# Designing a minibinder for prefoldin subunit 6

Our target is subunit 6 of prefoldin, a chaperone complex, from the budding yeasts (Saccharomycetales). The site combines a pair of beta strands, their neighboring loops and the helices alongside them.

Here is the target: MSAKEIESISLKFNELQTKLQESLSNRQKLETQNQENLIVLKEFNNLSDDSKIYKLTGSVLLPQDFNDAKVNVEKRLEFIKSEISKVEDLIKTTQTELETTRNSLIQLRTATGQ

And here is our starting binder, 68 residues long: GIVISGGSARVIKRVFRRVGRRFPNMKVLDDPDENSFLFIIVRAKSEEEAERIIRKFVAELEEELRRE

Folding the sequences together gives this model.
């Protein structure tokens, strides 16, 4: 009974560790995307009135309306910031679950002399 | 739109930056969107002028791509 219980909780702990590493990796990817889009927005905010924007899509350069291009970058930033907030909440929850699971393992091992 | 012939996305991006440095009225800016790699920003008073500048740039770009 206790050996099966320790094994089950250990599996959960390993699963939570994997989940945490994936979430940390995802947060880092989102932060990189955030910084890249901020650079684009900064450049757009420095443009003069006589600037024309083209976007390379595949092998085709397409003219872009400045206001539409800027709004699209701003919308991407808003989405990325929302995703960062979600992944930070997931990291916090996962860390709490890891702590709780670790403490349960310690209690069980101490109670069984393991 | 203006079609660019030749090269892989990686090669096109590298050559874009190299040739773009020869056009002081243009700026090449990375676009982090997965469907696009670059913005081209052109200082021009009209869309016709911008298109002329872009077509000259594309002609030079395609010549450089043939050397790759």
């Amino acid at each position: 009974m206790s050996a099966k219980e320790i094994e089950s909780i250990s599996l959960k702990f390993n699963e939570l560790q994997t989940k945490l590493q994936e979430s940390l990796s995802n947060r880092q990817k989102l932060e990189t995307q955030n910084q890249e889009n901020l650079i684009v927005l900064k450049e757009f905010n420095n443009l003069s009135d006589d600037s024309k924007i083209y976007k390379l899509t595949g092998s085709v350069l397409l003219p872009q309306d400045f206001n539409d291009a800027k709004v699209n970058v701003e919308k991407r930033l808003e989405f990325i910031k929302s995703e960062i907030s979600k992944v930070e909440d997931l990291i916090k929850t996962t860390q709490t679950e890891l702590e709780t699971t670790r403490n349960s393992l310690i209690q069980l091992r101490t109670a069984t002399g393991q | 739109g203006i079609v660019i012939s030749g090269g892989s996305a990686r090669v096109i991006k590298r050559v874009f930056r190299r040739v773009g440095r020869r056009f002081p009225n243009m700026k090449v800016l990375d676009d982090p969107d997965e469907n696009s790699f670059l913005f081209i920003i052109v200082r021009a008073k009209s869309e016709e002028e911008a298109e002329r500048i872009i077509r000259k740039f594309v002609a030079e770009l395609e010549e450089e791509l043939r050397r790759e």

The binder's second strand pairs with a target strand through backbone hydrogen bonds. Every structure and outcome we discuss is a computed prediction, plausible but untested by experiment. Each mutant is built on the best design so far and compared with it, and only improvements are carried forward.

## The loop facing the target's helices

We begin with p.Pro32Asp, in a binder loop where the proline rests against target Glu36 and Asn37. With this swap in place, the binder is predicted to outperform the start, so we keep it. The aspartate only grazes target Gln33, while binder Phe37 picks up target Arg76. The benefit may come from freeing the loop of a rigid proline.

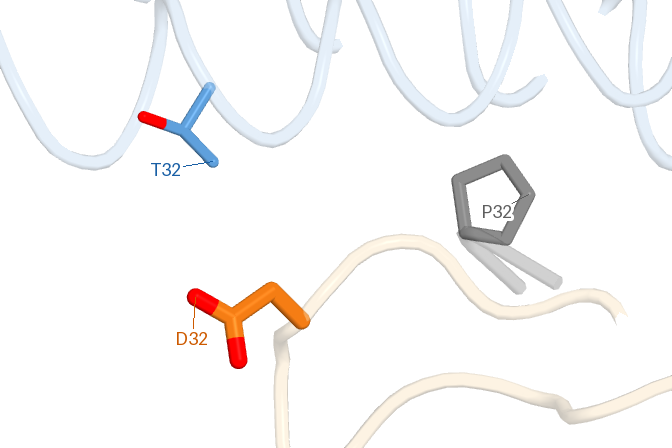
Here is p.Pro32Asp near target Thr32, with the old binder laid onto the new pose, the old side chain gray, the new one orange and the target blue. These views use one predicted model apiece and draw its polar contacts as dashes; some don't hold up in repeat predictions, and the text doesn't count them.

## The pairing strand and its surroundings

Next come p.Ser36Glu and p.Ile41Met together. The loop serine brushes target Arg76, and the strand isoleucine sits against target Phe44 and Leu47. Modeling suggests that the binder loses affinity. The glutamate finds no lasting partner, and the methionine keeps only Leu47. Either swap could be responsible.

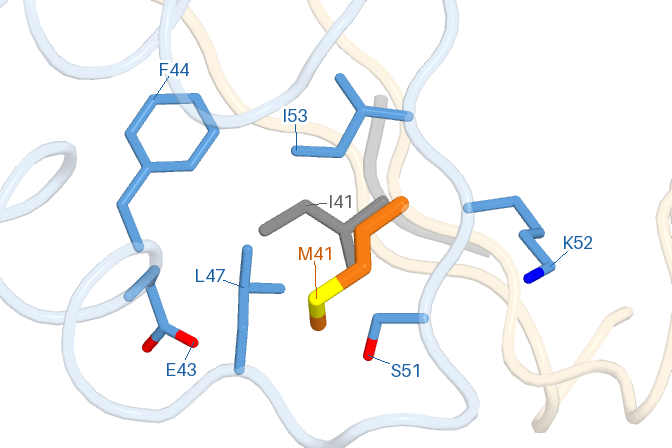
We see p.Ile41Met beside target Phe44, Leu47 and Ile53.

Now we change that isoleucine alone, with p.Ile41Phe at the same hydrophobic patch. Taken on its own, the swap appears to disfavor binding in the model. Yet the ring keeps target Phe44 and Leu47 and adds Glu43 and Ile53. Shape may matter more than reach here, and isoleucine's branched side chain also suits a strand.

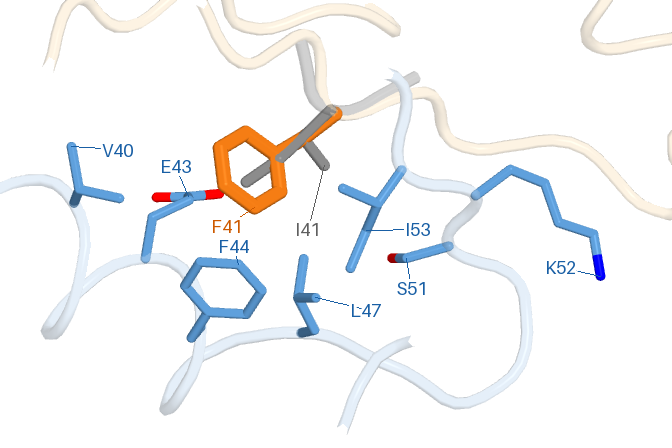
This is p.Ile41Phe among target Glu43, Phe44, Leu47 and Ile53.

What about p.Ile41His, again facing target Phe44 and Leu47? Once it is made, the predicted interaction is undermined. Histidine retains Leu47 and hydrogen-bonds to target Ser51, but lets go of Phe44. The polar bond apparently cannot replace isoleucine's fit.

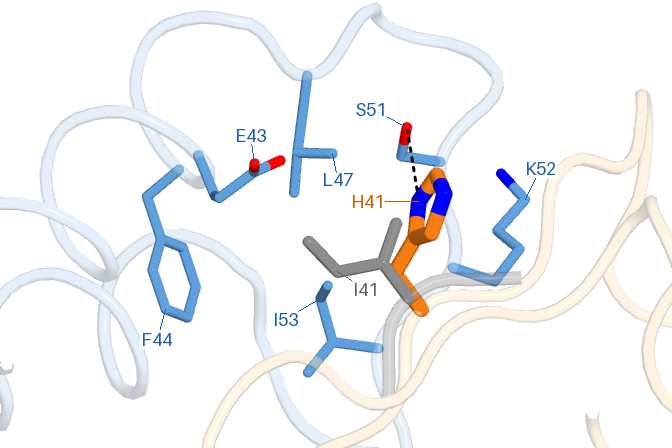
Target Phe44, Leu47 and Ser51 surround p.Ile41His.

Along the same face of the strand, p.Phe39Trp replaces a ring that touches target Phe44, Lys55, Ala69 and Val73. The computed binding outlook is positive, and we carry the swap forward. Tryptophan holds those partners and also reaches target Val40 and Ile53. Its larger ring probably fills the space between the target's strand and helices more completely.

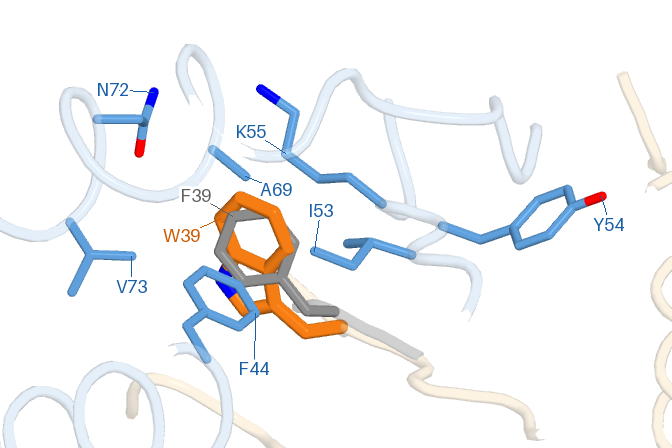
Here p.Phe39Trp appears with target Phe44, Ile53, Lys55, Ala69 and Val73.

We then combine p.Phe37Ile and p.Ile40Asp. The loop phenylalanine leans on target Lys55, while Ile40 of the binder pairs with the backbone of target Tyr54 and touches Leu61. Against the best design so far, this mutant is predicted to fall far short. The model cannot place it reliably, so we have no new contacts to read. A charge beside a leucine is a plausible cause, though the swaps are not separated.

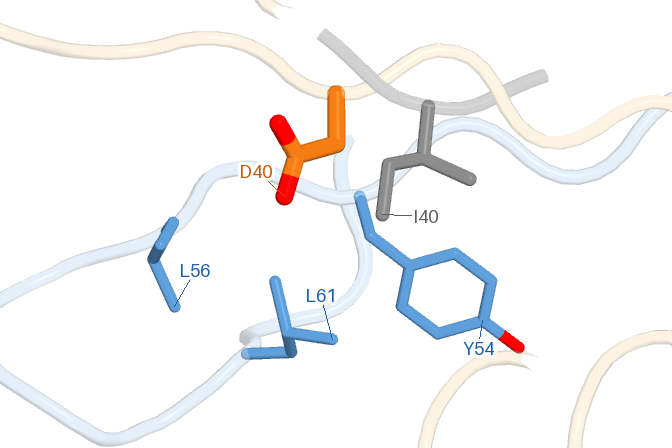
We see p.Ile40Asp with target Tyr54, Leu56 and Leu61.

## In and around the paired strands

Consider p.Ile4Ala with p.Lys27Ala. The isoleucine, in the binder's opening loop, touches target Leu61 and bonds to the backbone of Ser59. The lysine, on the first strand, forms a salt bridge with target Glu43. With both alanines in place, the modeled binder underperforms the best design so far. The backbone bond survives, but the Leu61 contact and the salt bridge disappear, and either loss could matter.

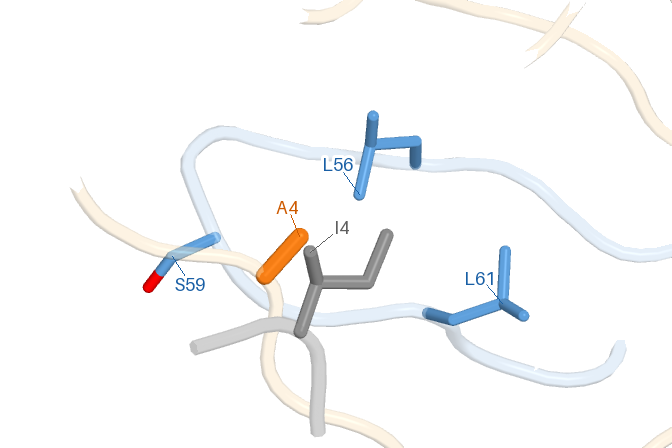
This is p.Ile4Ala near target Leu56, Ser59 and Leu61.

Now take p.Trp39Thr with p.Ala44His. The tryptophan occupies the pocket we just met, and the alanine, just past the strand, bonds to the backbone of target Asp50. Modeling suggests a large loss of affinity. Threonine reaches only target Val40 and Phe44, while histidine keeps the backbone bond and lies against target Asp50, Ser51 and Lys52. The emptied pocket is my main suspect, but histidine may contribute.

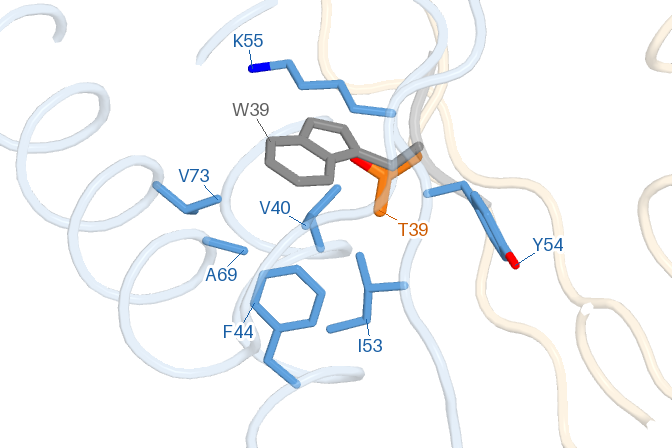
Target Val40, Phe44, Ile53 and Val73 frame p.Trp39Thr.

Our next pair is p.Leu29Ala and p.Ala44Val. The first-strand leucine covers target Val40 and Glu43, and the alanine makes its backbone bond to target Asp50. Once these swaps are made, the computed interaction weakens. Valine preserves that bond, but binder Ala29 reaches only Val40, and binder Asp33 loses its salt bridge to target Arg76. Poorer coverage of the helices may explain this, though we cannot clear the valine.

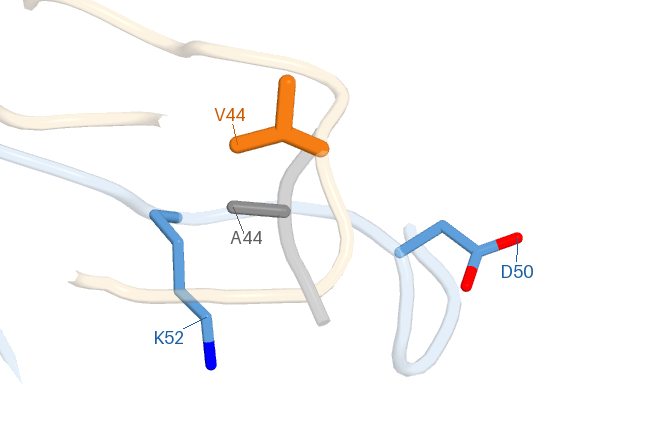
Here is p.Ala44Val beside target Asp50 and Lys52.

## The long loop and the binder's helices

Back in the loop, we make p.Asp30Gly and p.Asp32Asn. Binder Asp30 skims target Glu36, while binder Asp32 touches target Gln33 and Glu36, with a backbone hydrogen bond to the former. The predicted outlook for binding is favorable, and both swaps stay. The new residues make only glancing contact, both with Glu36 and the glycine also with target Val40, so contacts explain little. Removing negative charge near a glutamate may help, as may added flexibility.

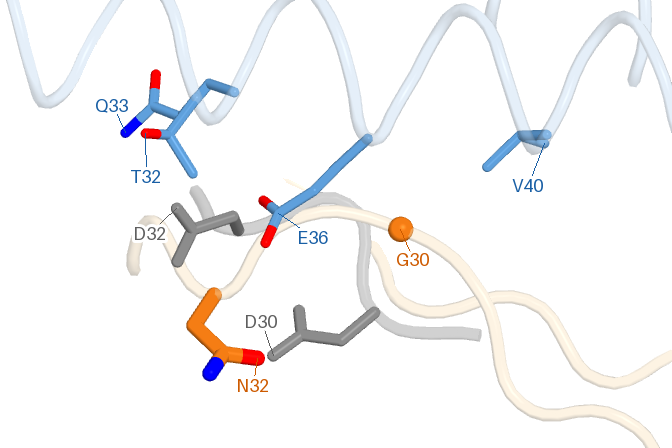
We see p.Asp30Gly and p.Asp32Asn with target Thr32, Gln33, Glu36 and Val40.

Next, p.Phe16Ala and p.Phe37Pro remove two rings. Binder Phe16, on the first helix, contacts target Leu56 and Leu61, and binder Phe37 contacts target Lys55, Thr57 and Asn72. Set against the best design so far, this mutant comes out ahead in the prediction, and we adopt it. Alanine has no stable contact, proline lies against target Lys55 and Arg76, and binder Arg17 gains a salt bridge to target Glu36. Proline may steady a useful loop shape, but neither swap can take sole credit.

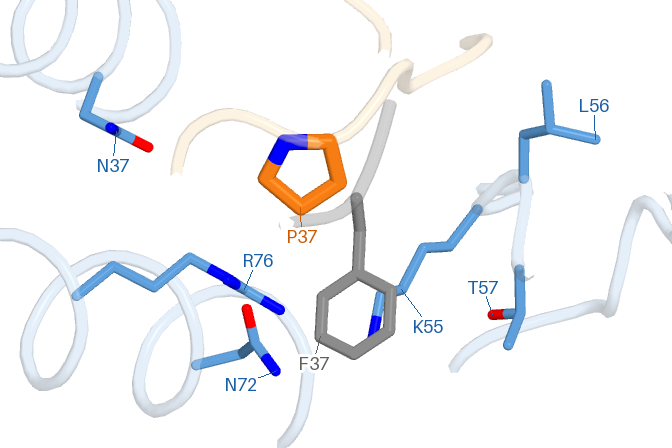
This is p.Phe37Pro among target Lys55, Thr57, Asn72 and Arg76.

Then come p.Asp31Ile and p.Ile54Arg. The loop aspartate sits against the similarly charged target Glu36, and the isoleucine, on the second helix, meets target Tyr54. With both in place, the binder is expected to roughly match the best design so far. Ile31 of the binder touches target Gln33 and Glu36, and the arginine spans target Tyr54 and Leu61. Binder Ile2 loses its backbone bond to Leu61, however, so gains and losses may cancel.

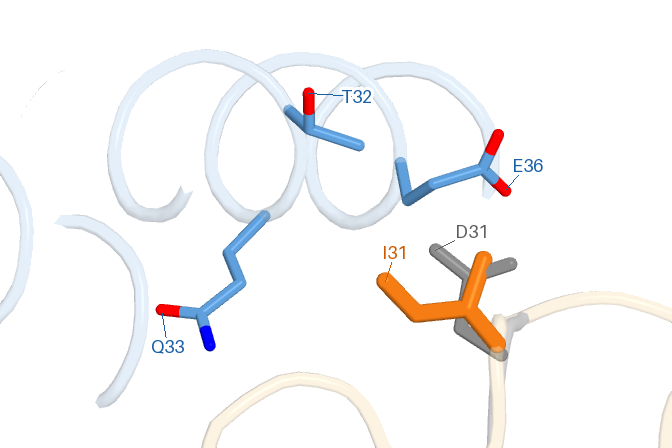
Target Thr32, Gln33 and Glu36 accompany p.Asp31Ile.

## The strands and the hydrophobic surfaces they face

With p.Leu29Met we return to the leucine over target Val40 and Glu43. Modeling suggests that affinity is about unchanged, so leucine stays. Methionine keeps both partners and extends to target Ile39. Either hydrophobic side chain seems able to cover this stretch of helix.

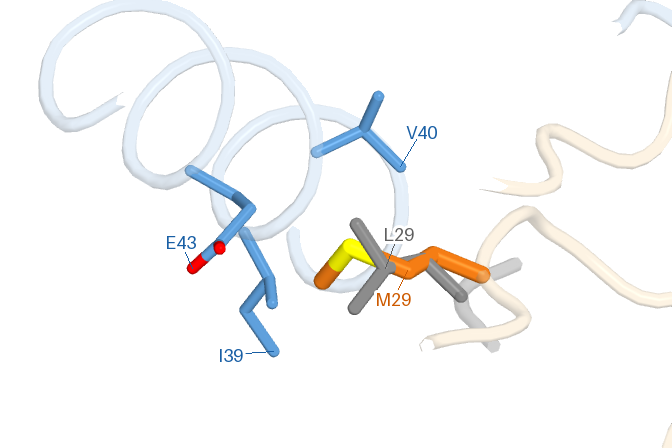
Here is p.Leu29Met facing target Ile39, Val40 and Glu43.

Now we pair p.Ile40Ser with p.Ala44Arg. The old residues bond to the backbones of target Tyr54 and Asp50 respectively, and the isoleucine also touches target Leu61. Taken together, the swaps appear strongly unfavorable to modeled binding. No dependable bound arrangement emerges. As with aspartate, a polar residue at binder position 40 may spoil hydrophobic packing, but again a second swap clouds the comparison.

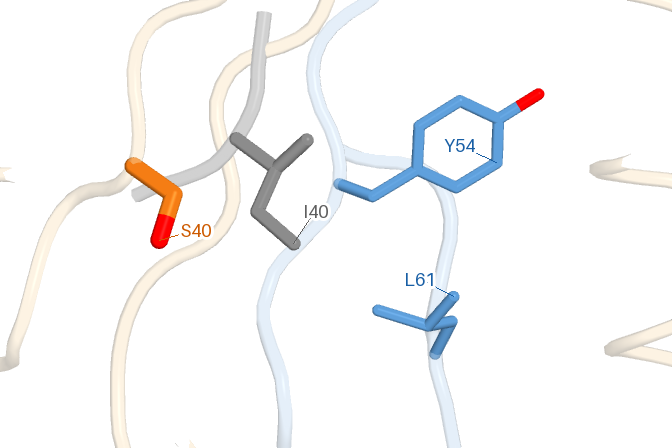
We see p.Ile40Ser beside target Tyr54 and Leu61.

Next are p.Ile4Arg and p.Ile12Tyr. Binder Ile4 lies on target Leu56 and Leu61 and bonds to the Ser59 backbone, while binder Ile12, on the first helix, just reaches Leu56. Once both are made, the predicted interaction is about as strong as before, and we keep neither. Arginine has no steady partner, but tyrosine settles against target Leu56, Gly58 and Ser59, perhaps compensating.

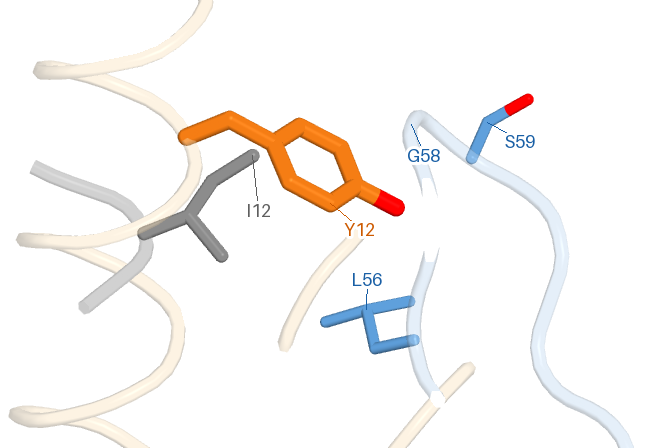
This is p.Ile12Tyr with target Leu56, Gly58 and Ser59.

What happens with p.Ile40Met alone, where isoleucine pairs with target Tyr54 and touches Leu61? The computed binding outlook is neutral, so isoleucine remains. Methionine preserves both interactions and adds target Leu56. This fits the idea that the position needs hydrophobic character but allows some variation in shape.

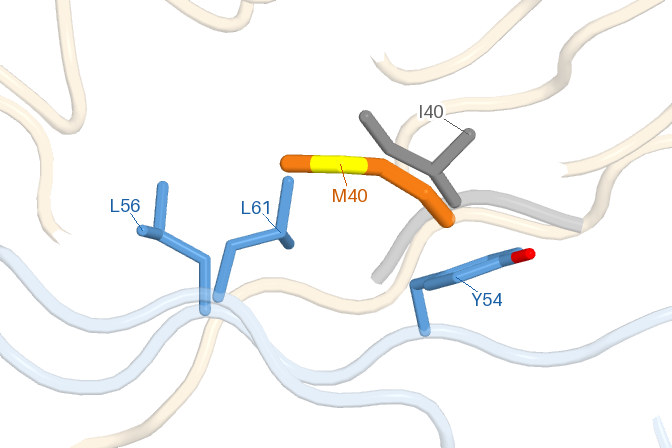
Target Tyr54, Leu56 and Leu61 are drawn around p.Ile40Met.

We revisit the pocket with p.Trp39Tyr. Tryptophan now touches target Val40, Phe44, Ile53, Lys55, Ala69, Asn72 and Val73. In the prediction, this mutant stands about level with the best design so far, and we retain tryptophan. Tyrosine gives up Ile53, Ala69 and Asn72 but hydrogen-bonds to target Arg76, which may offset its smaller ring.

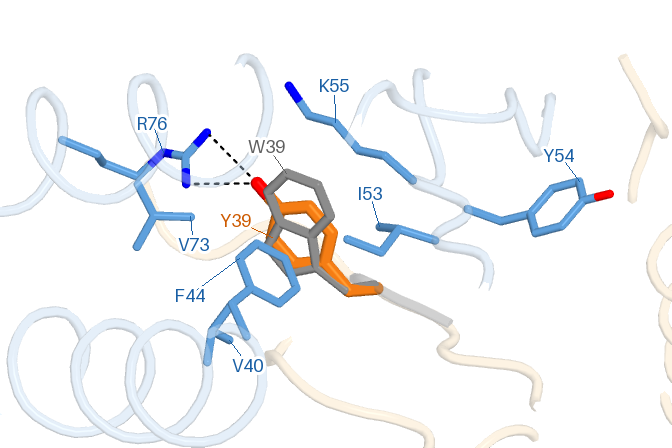
Here is p.Trp39Tyr among target Val40, Phe44, Lys55, Val73 and Arg76.

Further along the strand, p.Val42Ile changes a residue that bonds to the backbone of target Lys52. By itself, the swap appears neutral for predicted binding, and valine stays. Isoleucine keeps the bond and meets target Tyr54, while binder Ala50 loses touch with that ring, so one contact may simply replace another.

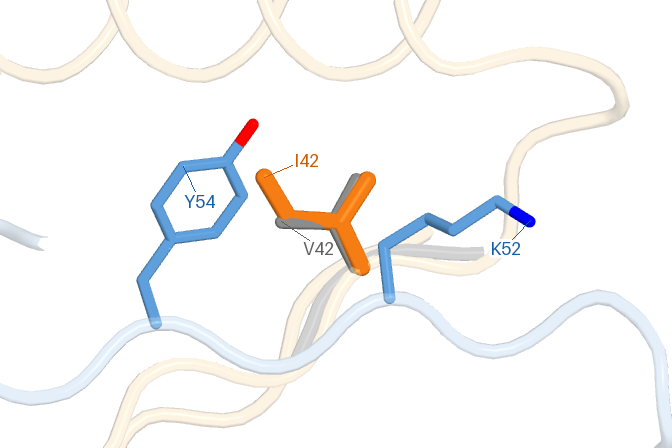
We see p.Val42Ile beside target Lys52 and Tyr54.

## The whole interface

The best design overall is the mutant that added p.Phe16Ala and p.Phe37Pro. Relative to the start, it also carries p.Asp30Gly, p.Pro32Asn and p.Phe39Trp. It is predicted to be far better than the start, and its interface is modeled with confidence.

Here is its sequence: GIVISGGSARVIKRVARRVGRRFPNMKVLGDNDENSPLWIIVRAKSEEEAERIIRKFVAELEEELRRE

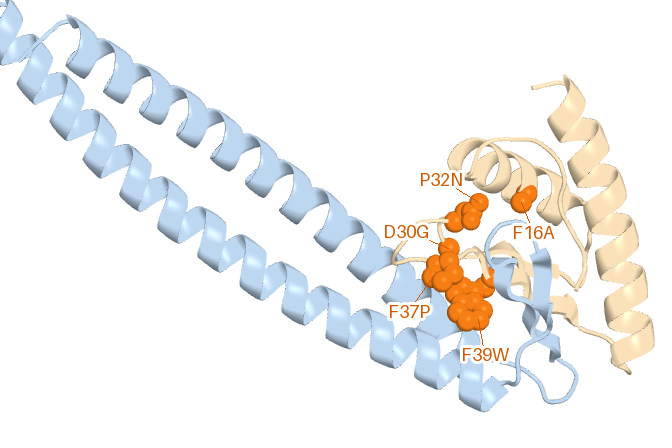
The whole complex shows the target in pale blue and the binder in pale orange, with side chains that differ from the start as orange spheres.

So what does this target want? The predictions favor a strand whose backbone, from binder position 38 to 44, pairs with target Leu56, Tyr54, Lys52 and Asp50. On the binder, they favor a large aromatic residue at 39, either tryptophan or tyrosine, a hydrophobic isoleucine or methionine at 40, and isoleucine at 41. Valine and isoleucine serve about equally at 42.

Around that strand, the favored designs have leucine or methionine at 29, retain Lys27 opposite target Glu43, and cover target Leu56 from position 4 or perhaps 12. Their loop is less acidic near target Glu36, with Gly30 and Asn32, and they combine Pro37 with Ala16, although those swaps are tested only in pairs.

The predictions argue against methionine, phenylalanine or histidine at binder position 41, and against proline at 32. With less certainty, because the swaps come with partners, they also warn against a polar residue at 40, a small one at 39, and trimming the flanking contacts at 4, 27 and 29 to alanine. Nothing here supports replacing the binder's Ala44.